Designing a nanobody against FliT

How does a binder grip a helical surface where oily side chains sit right beside charges? Covering the hydrocarbon is favorable, but any charged group covered along with it needs a partner to replace the water it loses. That is the problem posed by this site on the flagellar protein FliT from Vibrionaceae, and our binder is a nanobody (VHH). All structures and binding outcomes here are computational estimates, and none has been measured.

Target sequence: MSLDDVEVQMKHYIDSLEEFREVLFKRQLQWFELVEQQLDLMTPDKRREIAPYISEFNEDLAQLNTLIPNISEPLNHRLVLLRRYLNDD

Starting nanobody: QVQLQESGGGLVQAGGSLKLSCTASGLTVSNYSMGWFRQIARKKREFVASISARGGRTNYLDSVKGRFIISRDDAKNTLYLQMNSLKPEDTAVYYCAATIRRGRLDDEDKYDYWGQGTQVTVSS

This is the structural model for those sequences.
């Protein structure tokens, strides 16, 4: 395995994280739409009963949305450093 | 137990300003979409302004755009409505409301938590 092969593998992992981020975004849009539809079928009392569960789940989703870039940005920086080394510039 | 408590209403001259507050207990304001509605006696509640959960996206009744500003302070768990250039038509009981929904926030039927209301009276 060459250093060029290492660079390719590093880029593949970074690209996979961006693909995962896009899939998660689409899933979250579907989740919000599903919740709207289910809430329309409930009484106000039932909606108030489940609201804390939905609220906390949405907060955890928001935390997940920050986690992926916190990992992918350093990984991309490390790829940039390897590319500079390989170019010897 | 969820409770929303409005304050800051009162009597003001036309052209004046008021700032309404809504302090929440039993829910975290940033995790809910919040709205202000107003009611003139015997009429259906009218949407005034909303702010979406977490993202802070705002929406306003056309007649109050540019005059009213909805905001929240997460540290104080409080929703605000800054009301400027007040007109006699703005006279109403103002209600704070909350929902876990992210859309259709101008529909009063989508809100499941309500305050008791605060009177705003604008004299000519």
């Amino acid at each position: 395995m060459s250093l060029d092969d290492v660079e390719v593998q590093m880029k593949h992992y970074i690209d996979s994280l961006e693909e995962f981020r896009e899939v998660l975004f689409k899933r979250q849009l579907q989740w919000f739409e599903l919740v709207e539809q289910q809430l329309d079928l409930m009484t106000p009392d039932k909606r108030r009963e489940i609201a804390p569960y939905i609220s906390e789940f949405n907060e955890d989703l928001a935390q997940l949305n920050t986690l992926i870039p916190n990992i992918s940005e350093p990984l991309n920086h490390r790829l940039v450093l390897l590319r500079r080394y390989l170019n010897d510039d | 137990q969820v409770q929303l408590q409005e304050s800051g209403g009162g009597l003001v001259q036309a052209g004046g300003s008021l700032k309404l507050s809504c302090t929440a207990s039993g829910l975290t304001v940033s995790n809910y979409s919040m709205g202000w509605f107003r009611q003139i006696a015997r009429k259906k509640r009218e949407f005034v302004a909303s702010i979406s959960a977490r993202g802070g996206r705002t929406n306003y009744l056309d007649s109050v755009k540019g005059r009213f500003i909805i905001s929240r302070d997460d540290a104080k768990n409080t929703l605000y409505l800054q009301m400027n250039s007040l007109k006699p038509e703005d006279t109403a009981v103002y209600y704070c409301a909350a929902t876990i929904r992210r859309g259709r926030l101008d529909d009063e039927d989508k809100y499941d938590y309500w305050g008791q209301g605060t009177q705003v009276t604008v004299s000519s």

Numbering runs sequentially along each chain, with no antibody scheme. The site offers hydrophobic residues such as F32, L39 and I54, the acidic E36, D40 and E59, and the basic R47 and R48. The starting nanobody meets it mainly through CDR3, with additional contacts from CDR1 and CDR2. All mutations are in the nanobody. Each mutant is made from, and compared with, the best design so far, which we call the incumbent.

1. Q: Should Y32P+I100V+D112K go into an affinity-maturation round? A: No; it is predicted to undermine binding. In the incumbent, Y32 in CDR1 rests on the target's S55. In CDR3, I100 lies against the target's L39, A51 and I54, and D112 forms a salt bridge with its R47. The mutant has no reliable modelled pose. A lysine facing R47 could turn attraction into repulsion, but the other mutations may also contribute.

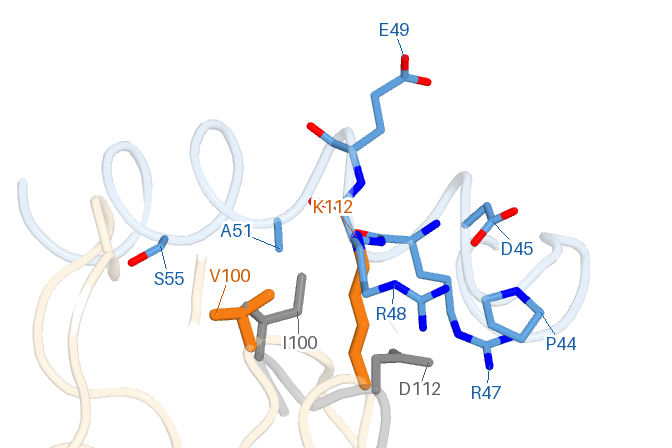
D112K and I100V overlaid on the incumbent's pose near target R47, R48 and A51, with old side chains gray, new ones orange and target residues blue, as in all close-ups. The close-ups each come from a single predicted structure, whose polar contacts are dashed; the text counts only contacts that most of the models share.

2. Q: N31H+G103K+D112W: keep or toss, binding-wise? A: Toss; predicted binding worsens. N31 in CDR1 normally hydrogen-bonds to the target's E59, while G103 in CDR3 only grazes its E36. Lysine might seem a good match for that glutamate, but tryptophan at 112 gives up the charge pairing with R47. With the mutant's placement uncertain, we cannot separate these effects.

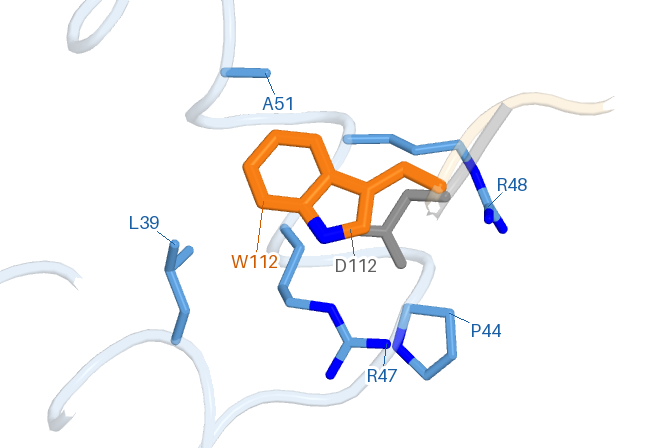
D112W overlaid on the incumbent's pose, with target L39, P44, R47, R48 and A51.

3. Q: Is binding gained or reduced with N31K+R54Q+I100M? A: Reduced, by prediction. The mutations alter N31's hydrogen-bonding group, the CDR2 arginine that leans on the target's A62, and the branched hydrophobe at 100. Methionine is still oily, but more flexible than isoleucine, and may fit less snugly. No dependable pose emerges to test that idea.

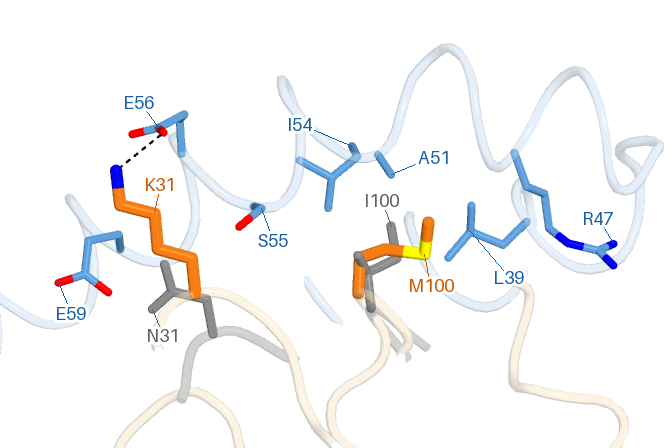
I100M and N31K, with target residues including L39, I54, S55 and E59.

4. Q: Is R102T a neutral change as far as binding goes? A: No, it is computed to be detrimental. The incumbent's R102, in CDR3, lies against the target's F32 and hydrogen-bonds through its backbone to E36. Threonine keeps the backbone group, yet the complex cannot be modelled with confidence. The likely lesson is that this position needs enough side chain to reach F32.

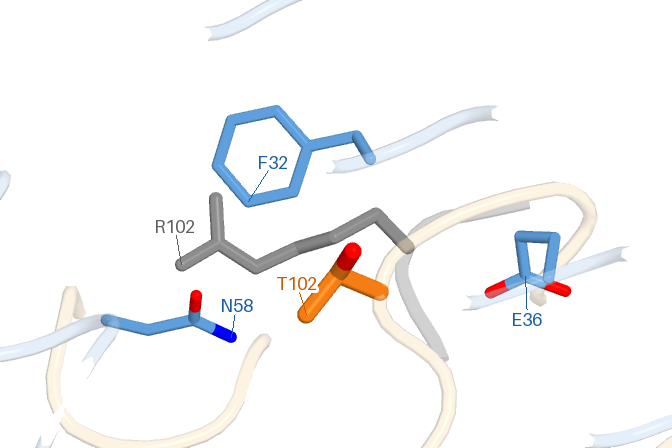
R102T, with target F32, E36 and N58.

5. Q: If I100W were adopted, would it be worth keeping for binding purposes? A: No, modelled binding declines. Isoleucine nestles among the target's L39, A51 and I54, and tryptophan offers more hydrophobic surface to that patch. But the mutant finds no convincing pose, suggesting that the broad, rigid indole does not fit the available space.

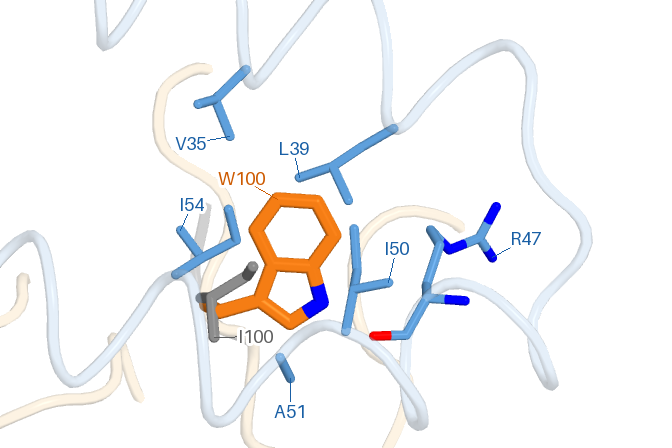
I100W overlaid on the incumbent's pose, with target V35, L39, R47, I50, A51 and I54.

6. Q: Should I100P+K110N+D112E go forward for affinity maturation? A: No; binding is expected to suffer. K110 in CDR3 only brushes the target's D40, so it has little direct contact to lose. Proline at 100 constrains the backbone and shortens the reach toward L39, while glutamate at 112 keeps the charge for R47 but extends it. The pose is unresolved, and we cannot tell whether glutamate alone would be tolerated.

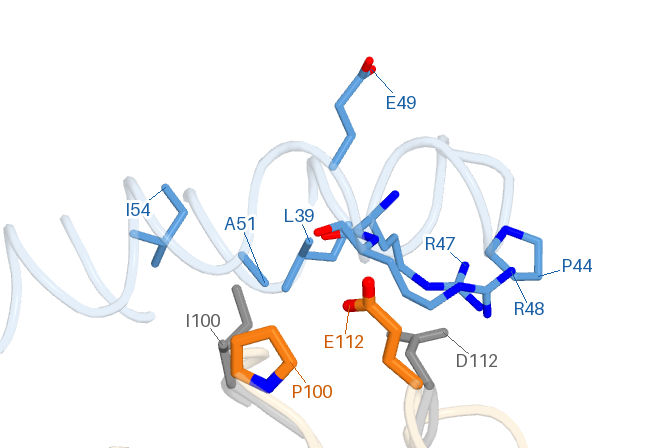
D112E and I100P overlaid on the incumbent's pose, with target residues including L39, R47, R48 and I54.

7. Q: For binding, do we keep or toss D112Y? A: Toss; the prediction is weaker binding. D112 lies against the target's R47, pairs with its charge and makes a backbone hydrogen bond to R48. Tyrosine can stack on arginine in principle, but no trustworthy arrangement appears here. This lone mutation suggests that a small acidic group suits this basic patch better than a neutral ring.

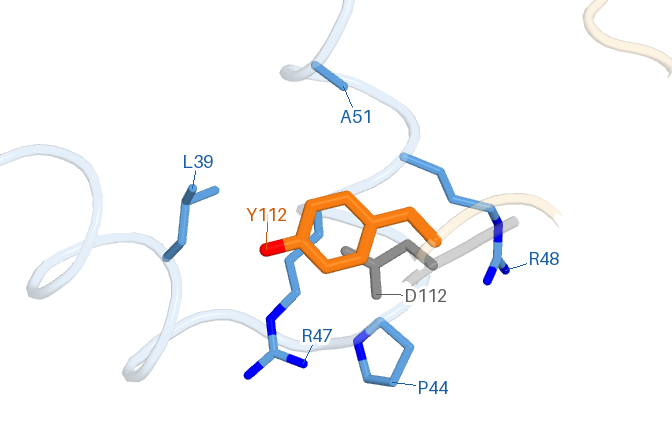
D112Y, with target L39, P44, R47, R48 and A51.

8. Q: Do we gain or lose binding with R54K+R102Y+D112V? A: We lose it, according to the prediction. Lysine retains the charge at the nanobody's position 54, near the target's A62, and tyrosine offers a ring where R102 meets F32. Valine, however, cannot form a salt bridge with R47. Since the pose is uncertain, that loss could be masking acceptable changes elsewhere.

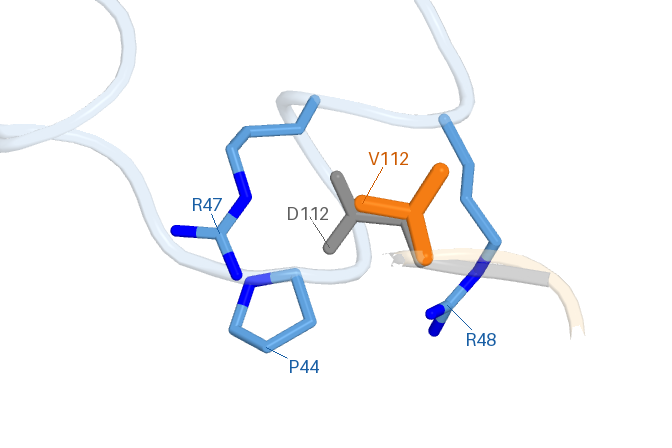
D112V overlaid on the incumbent's pose, with target P44, R47 and R48.

9. Q: Is I100Y neutral for binding? A: No, it is predicted to be harmful. Tyrosine brings a flat ring and a hydroxyl to the spot where isoleucine touches the target's L39, A51 and I54. Its contacts cannot be assigned reliably. Together with the tryptophan result, this points toward a problem of shape.

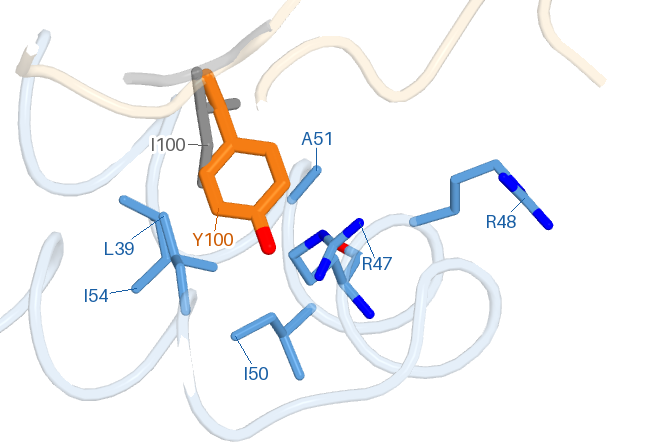
I100Y overlaid on the incumbent's pose, with target L39, R47, R48, I50, A51 and I54.

10. Q: If we adopt Y32S, is it worth keeping for binding? A: No, computed binding falls. The nanobody's Y32 rests against the target's S55; serine keeps a hydroxyl but discards the ring, and the mutant has no well-defined pose. The ring may supply useful packing or help to shape CDR1, though the contacts do not distinguish these roles.

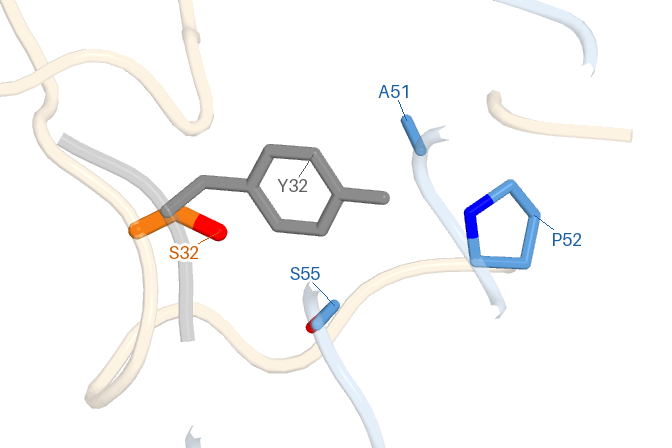
Y32S, with target A51, P52 and S55.

11. Q: Does D109N+D112G+Y113F belong in an affinity-maturation round? A: No; it is expected to weaken binding. In the incumbent's CDR3, D109 just reaches the target's R47, D112 pairs with it, and Y113 lies on R48 and hydrogen-bonds to that residue's backbone. The mutant strips away both acids and the tyrosine hydroxyl. Its docking is uncertain, but poorer charge complementarity is a plausible cause.

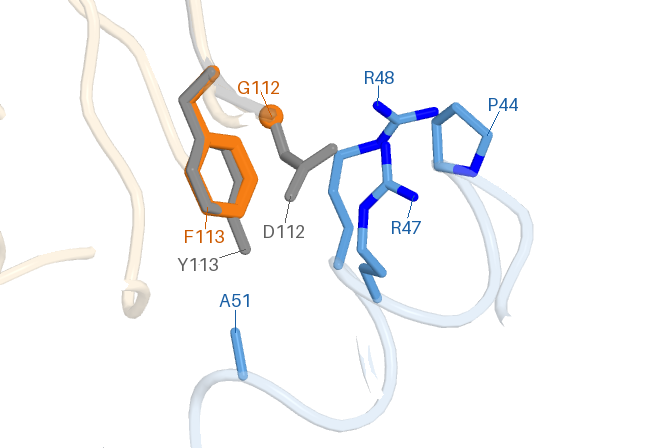
D112G and Y113F overlaid on the incumbent's pose, with target P44, R47, R48 and A51.

12. Q: Y32M+D112Q+Y113K: keep or toss? A: Toss; modelled binding gets worse. The rings that meet the target's S55 and R48 both disappear. Glutamine neutralizes the partner of R47, and lysine adds positive charge to a position facing R48. Repulsion is a reasonable guess, though without a credible pose no single mutation can take the blame.

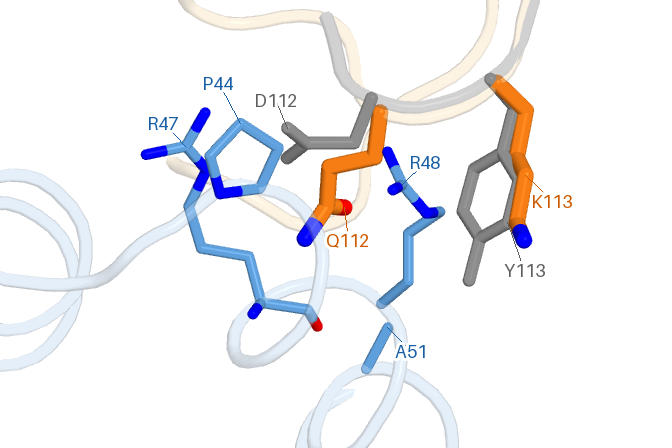
D112Q and Y113K overlaid on the incumbent's pose, with target P44, R47, R48 and A51.

13. Q: Is binding gained or reduced with I100F? A: Reduced, in the calculation, which again leaves the pose in doubt. Phenylalanine has no polar group, so tyrosine's hydroxyl is unlikely to be the whole problem at this position. With tryptophan, tyrosine and phenylalanine each faring worse alone, the target's L39, A51 and I54 seem to prefer isoleucine's compact branching to a ring.

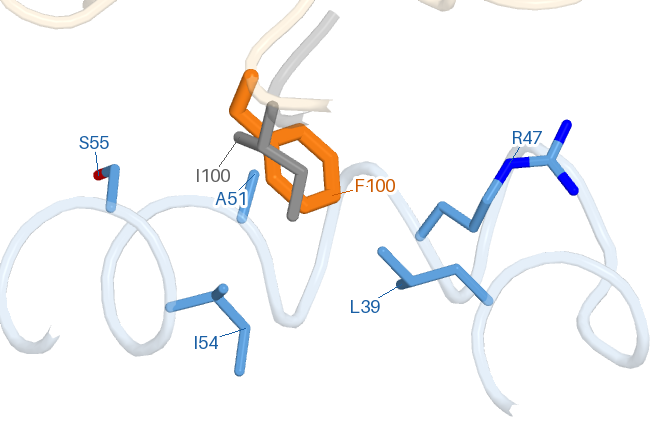
I100F, with target L39, R47, A51, I54 and S55.

14. Q: Is G103S a neutral change for binding? A: No, it is predicted to be beneficial, and this mutant becomes the incumbent. Where glycine hardly meets the target's E36, serine hydrogen-bonds to it through both backbone and side chain. A small donor suits a carboxylate, and serine may also steady the loop. Nearby, I100 trades contact with the target's A51 for S55.

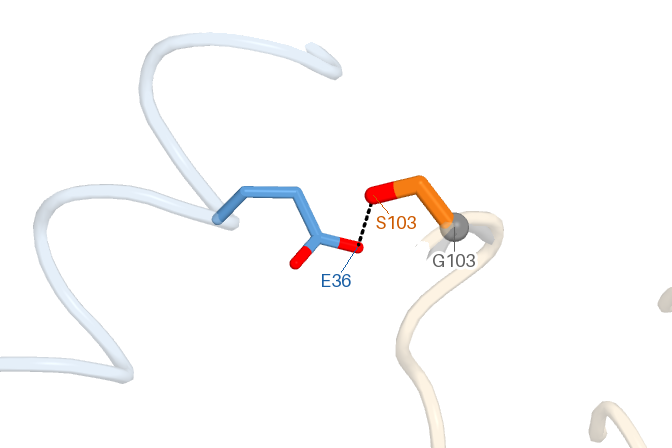
G103S, with target E36.

15. Q: If R101Y were adopted, would it be worth keeping for binding? A: Yes, predicted binding improves, and it joins G103S in the incumbent. R101 in CDR3 forms salt bridges with the target's E36 and D40, but also sits close to the like-charged R47. Tyrosine retains the packing on E36 and L39, adds packing on R47, and hydrogen-bonds to the D40 side chain and the backbone of L39 and D40. Relief of repulsion and a closer fit probably outweigh the lost salt bridges. Elsewhere, D109 gains a backbone hydrogen bond to R47 and D112 meets the target's P44, while Y113 loses its hydrogen bond to R48.

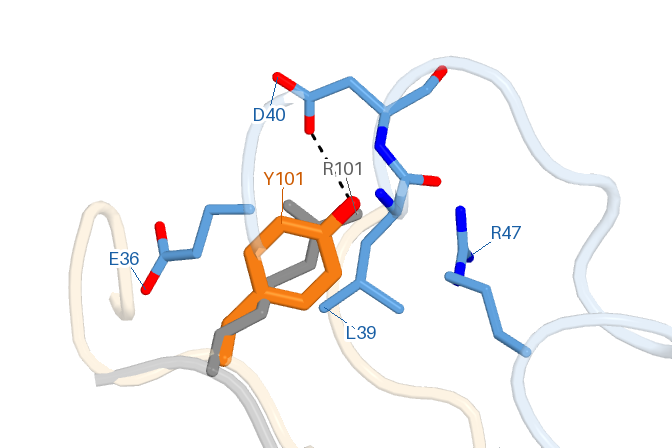
R101Y, with target E36, L39, D40 and R47.

16. Q: Should S52T+R54I+R102W go into an affinity-maturation round? A: Yes; it is predicted to boost binding, and the incumbent takes on all three. Position 52 in CDR2 has no steady target contact before or after. The nanobody's residue 54 moves from the target's E59 and A62 to its F32, N58 and L61. W102 keeps the backbone bond to E36, spreads across the target's W31, F32, V35, E36, I54 and N58, and hydrogen-bonds to N58. N31 also gains hydrogen bonds to S55 and N58, while I100 leaves S55. Fuller coverage of the hydrophobic patch is the likely explanation, but no mutation is isolated for credit.

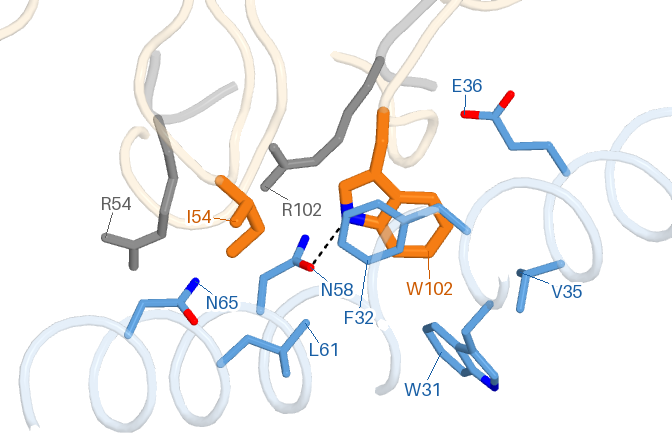
R102W and R54I, with target W31, F32, V35, E36, N58, L61 and N65.

17. Q: N31A+A53I+D112A: keep or toss, binding-wise? A: Toss; predicted binding is far worse. I53 in CDR2 packs against the target's F32 and N58, where alanine only skims N58, and W102 picks up the target's L29. But A31 loses the hydrogen bonds to S55 and N58, and A112 keeps only packing on R48, giving up the R47 salt bridge and the backbone bond. I100 also loses touch with the target's R47 and I50, and the nanobody's I54 with N58. The extra oily contact apparently cannot repay these losses.

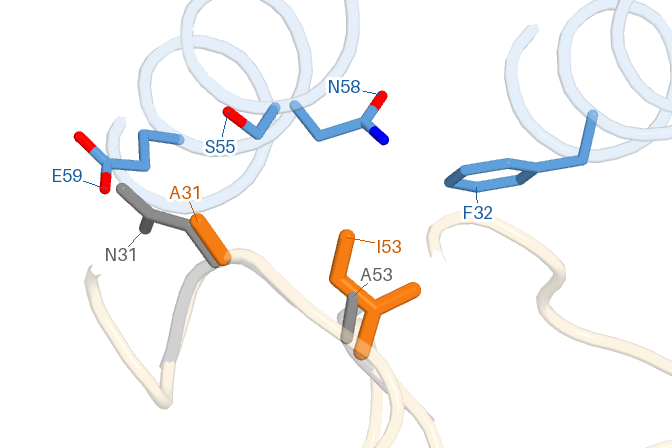
N31A and A53I, with target F32, S55, N58 and E59.

The best design overall is mutant 16, carrying S52T+R54I+R101Y+R102W+G103S. Its predicted binding is far better than that of the starting nanobody, although the modelled interface is only moderately confident.

Final nanobody: QVQLQESGGGLVQAGGSLKLSCTASGLTVSNYSMGWFRQIARKKREFVASITAIGGRTNYLDSVKGRFIISRDDAKNTLYLQMNSLKPEDTAVYYCAATIYWSRLDDEDKYDYWGQGTQVTVSS

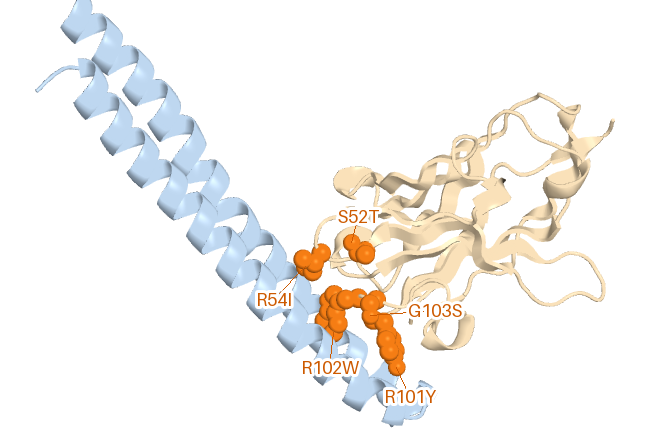
The whole final complex, with the target pale blue, the nanobody pale orange and side chains that differ from the start as orange spheres.

So what does FliT want from a binder? The predictions favor a hydrophobic center shaped to fit: isoleucine at 100 against the target's L39, A51 and I54, and, as a jointly tested set, tryptophan at 102 and isoleucine at 54 over the patch around its F32. Along the acidic E36 and D40, they favor neutral hydrogen-bond donors, Y101 and S103, with R104 retained for salt bridges. At the basic R47 and R48, they favor aspartate at 112, with Y113 packed alongside. In CDR1, N31 supplies hydrogen bonds to the target's S55 and N58, and Y32 supplies a ring against its A51 and S55.

The same predictions argue against aromatics at 100, shrinking 32 to serine or 102 to threonine, and placing positive charge near the target's R47. They also discourage replacing D112: every mutant that does so fares worse, though only tyrosine is tested alone.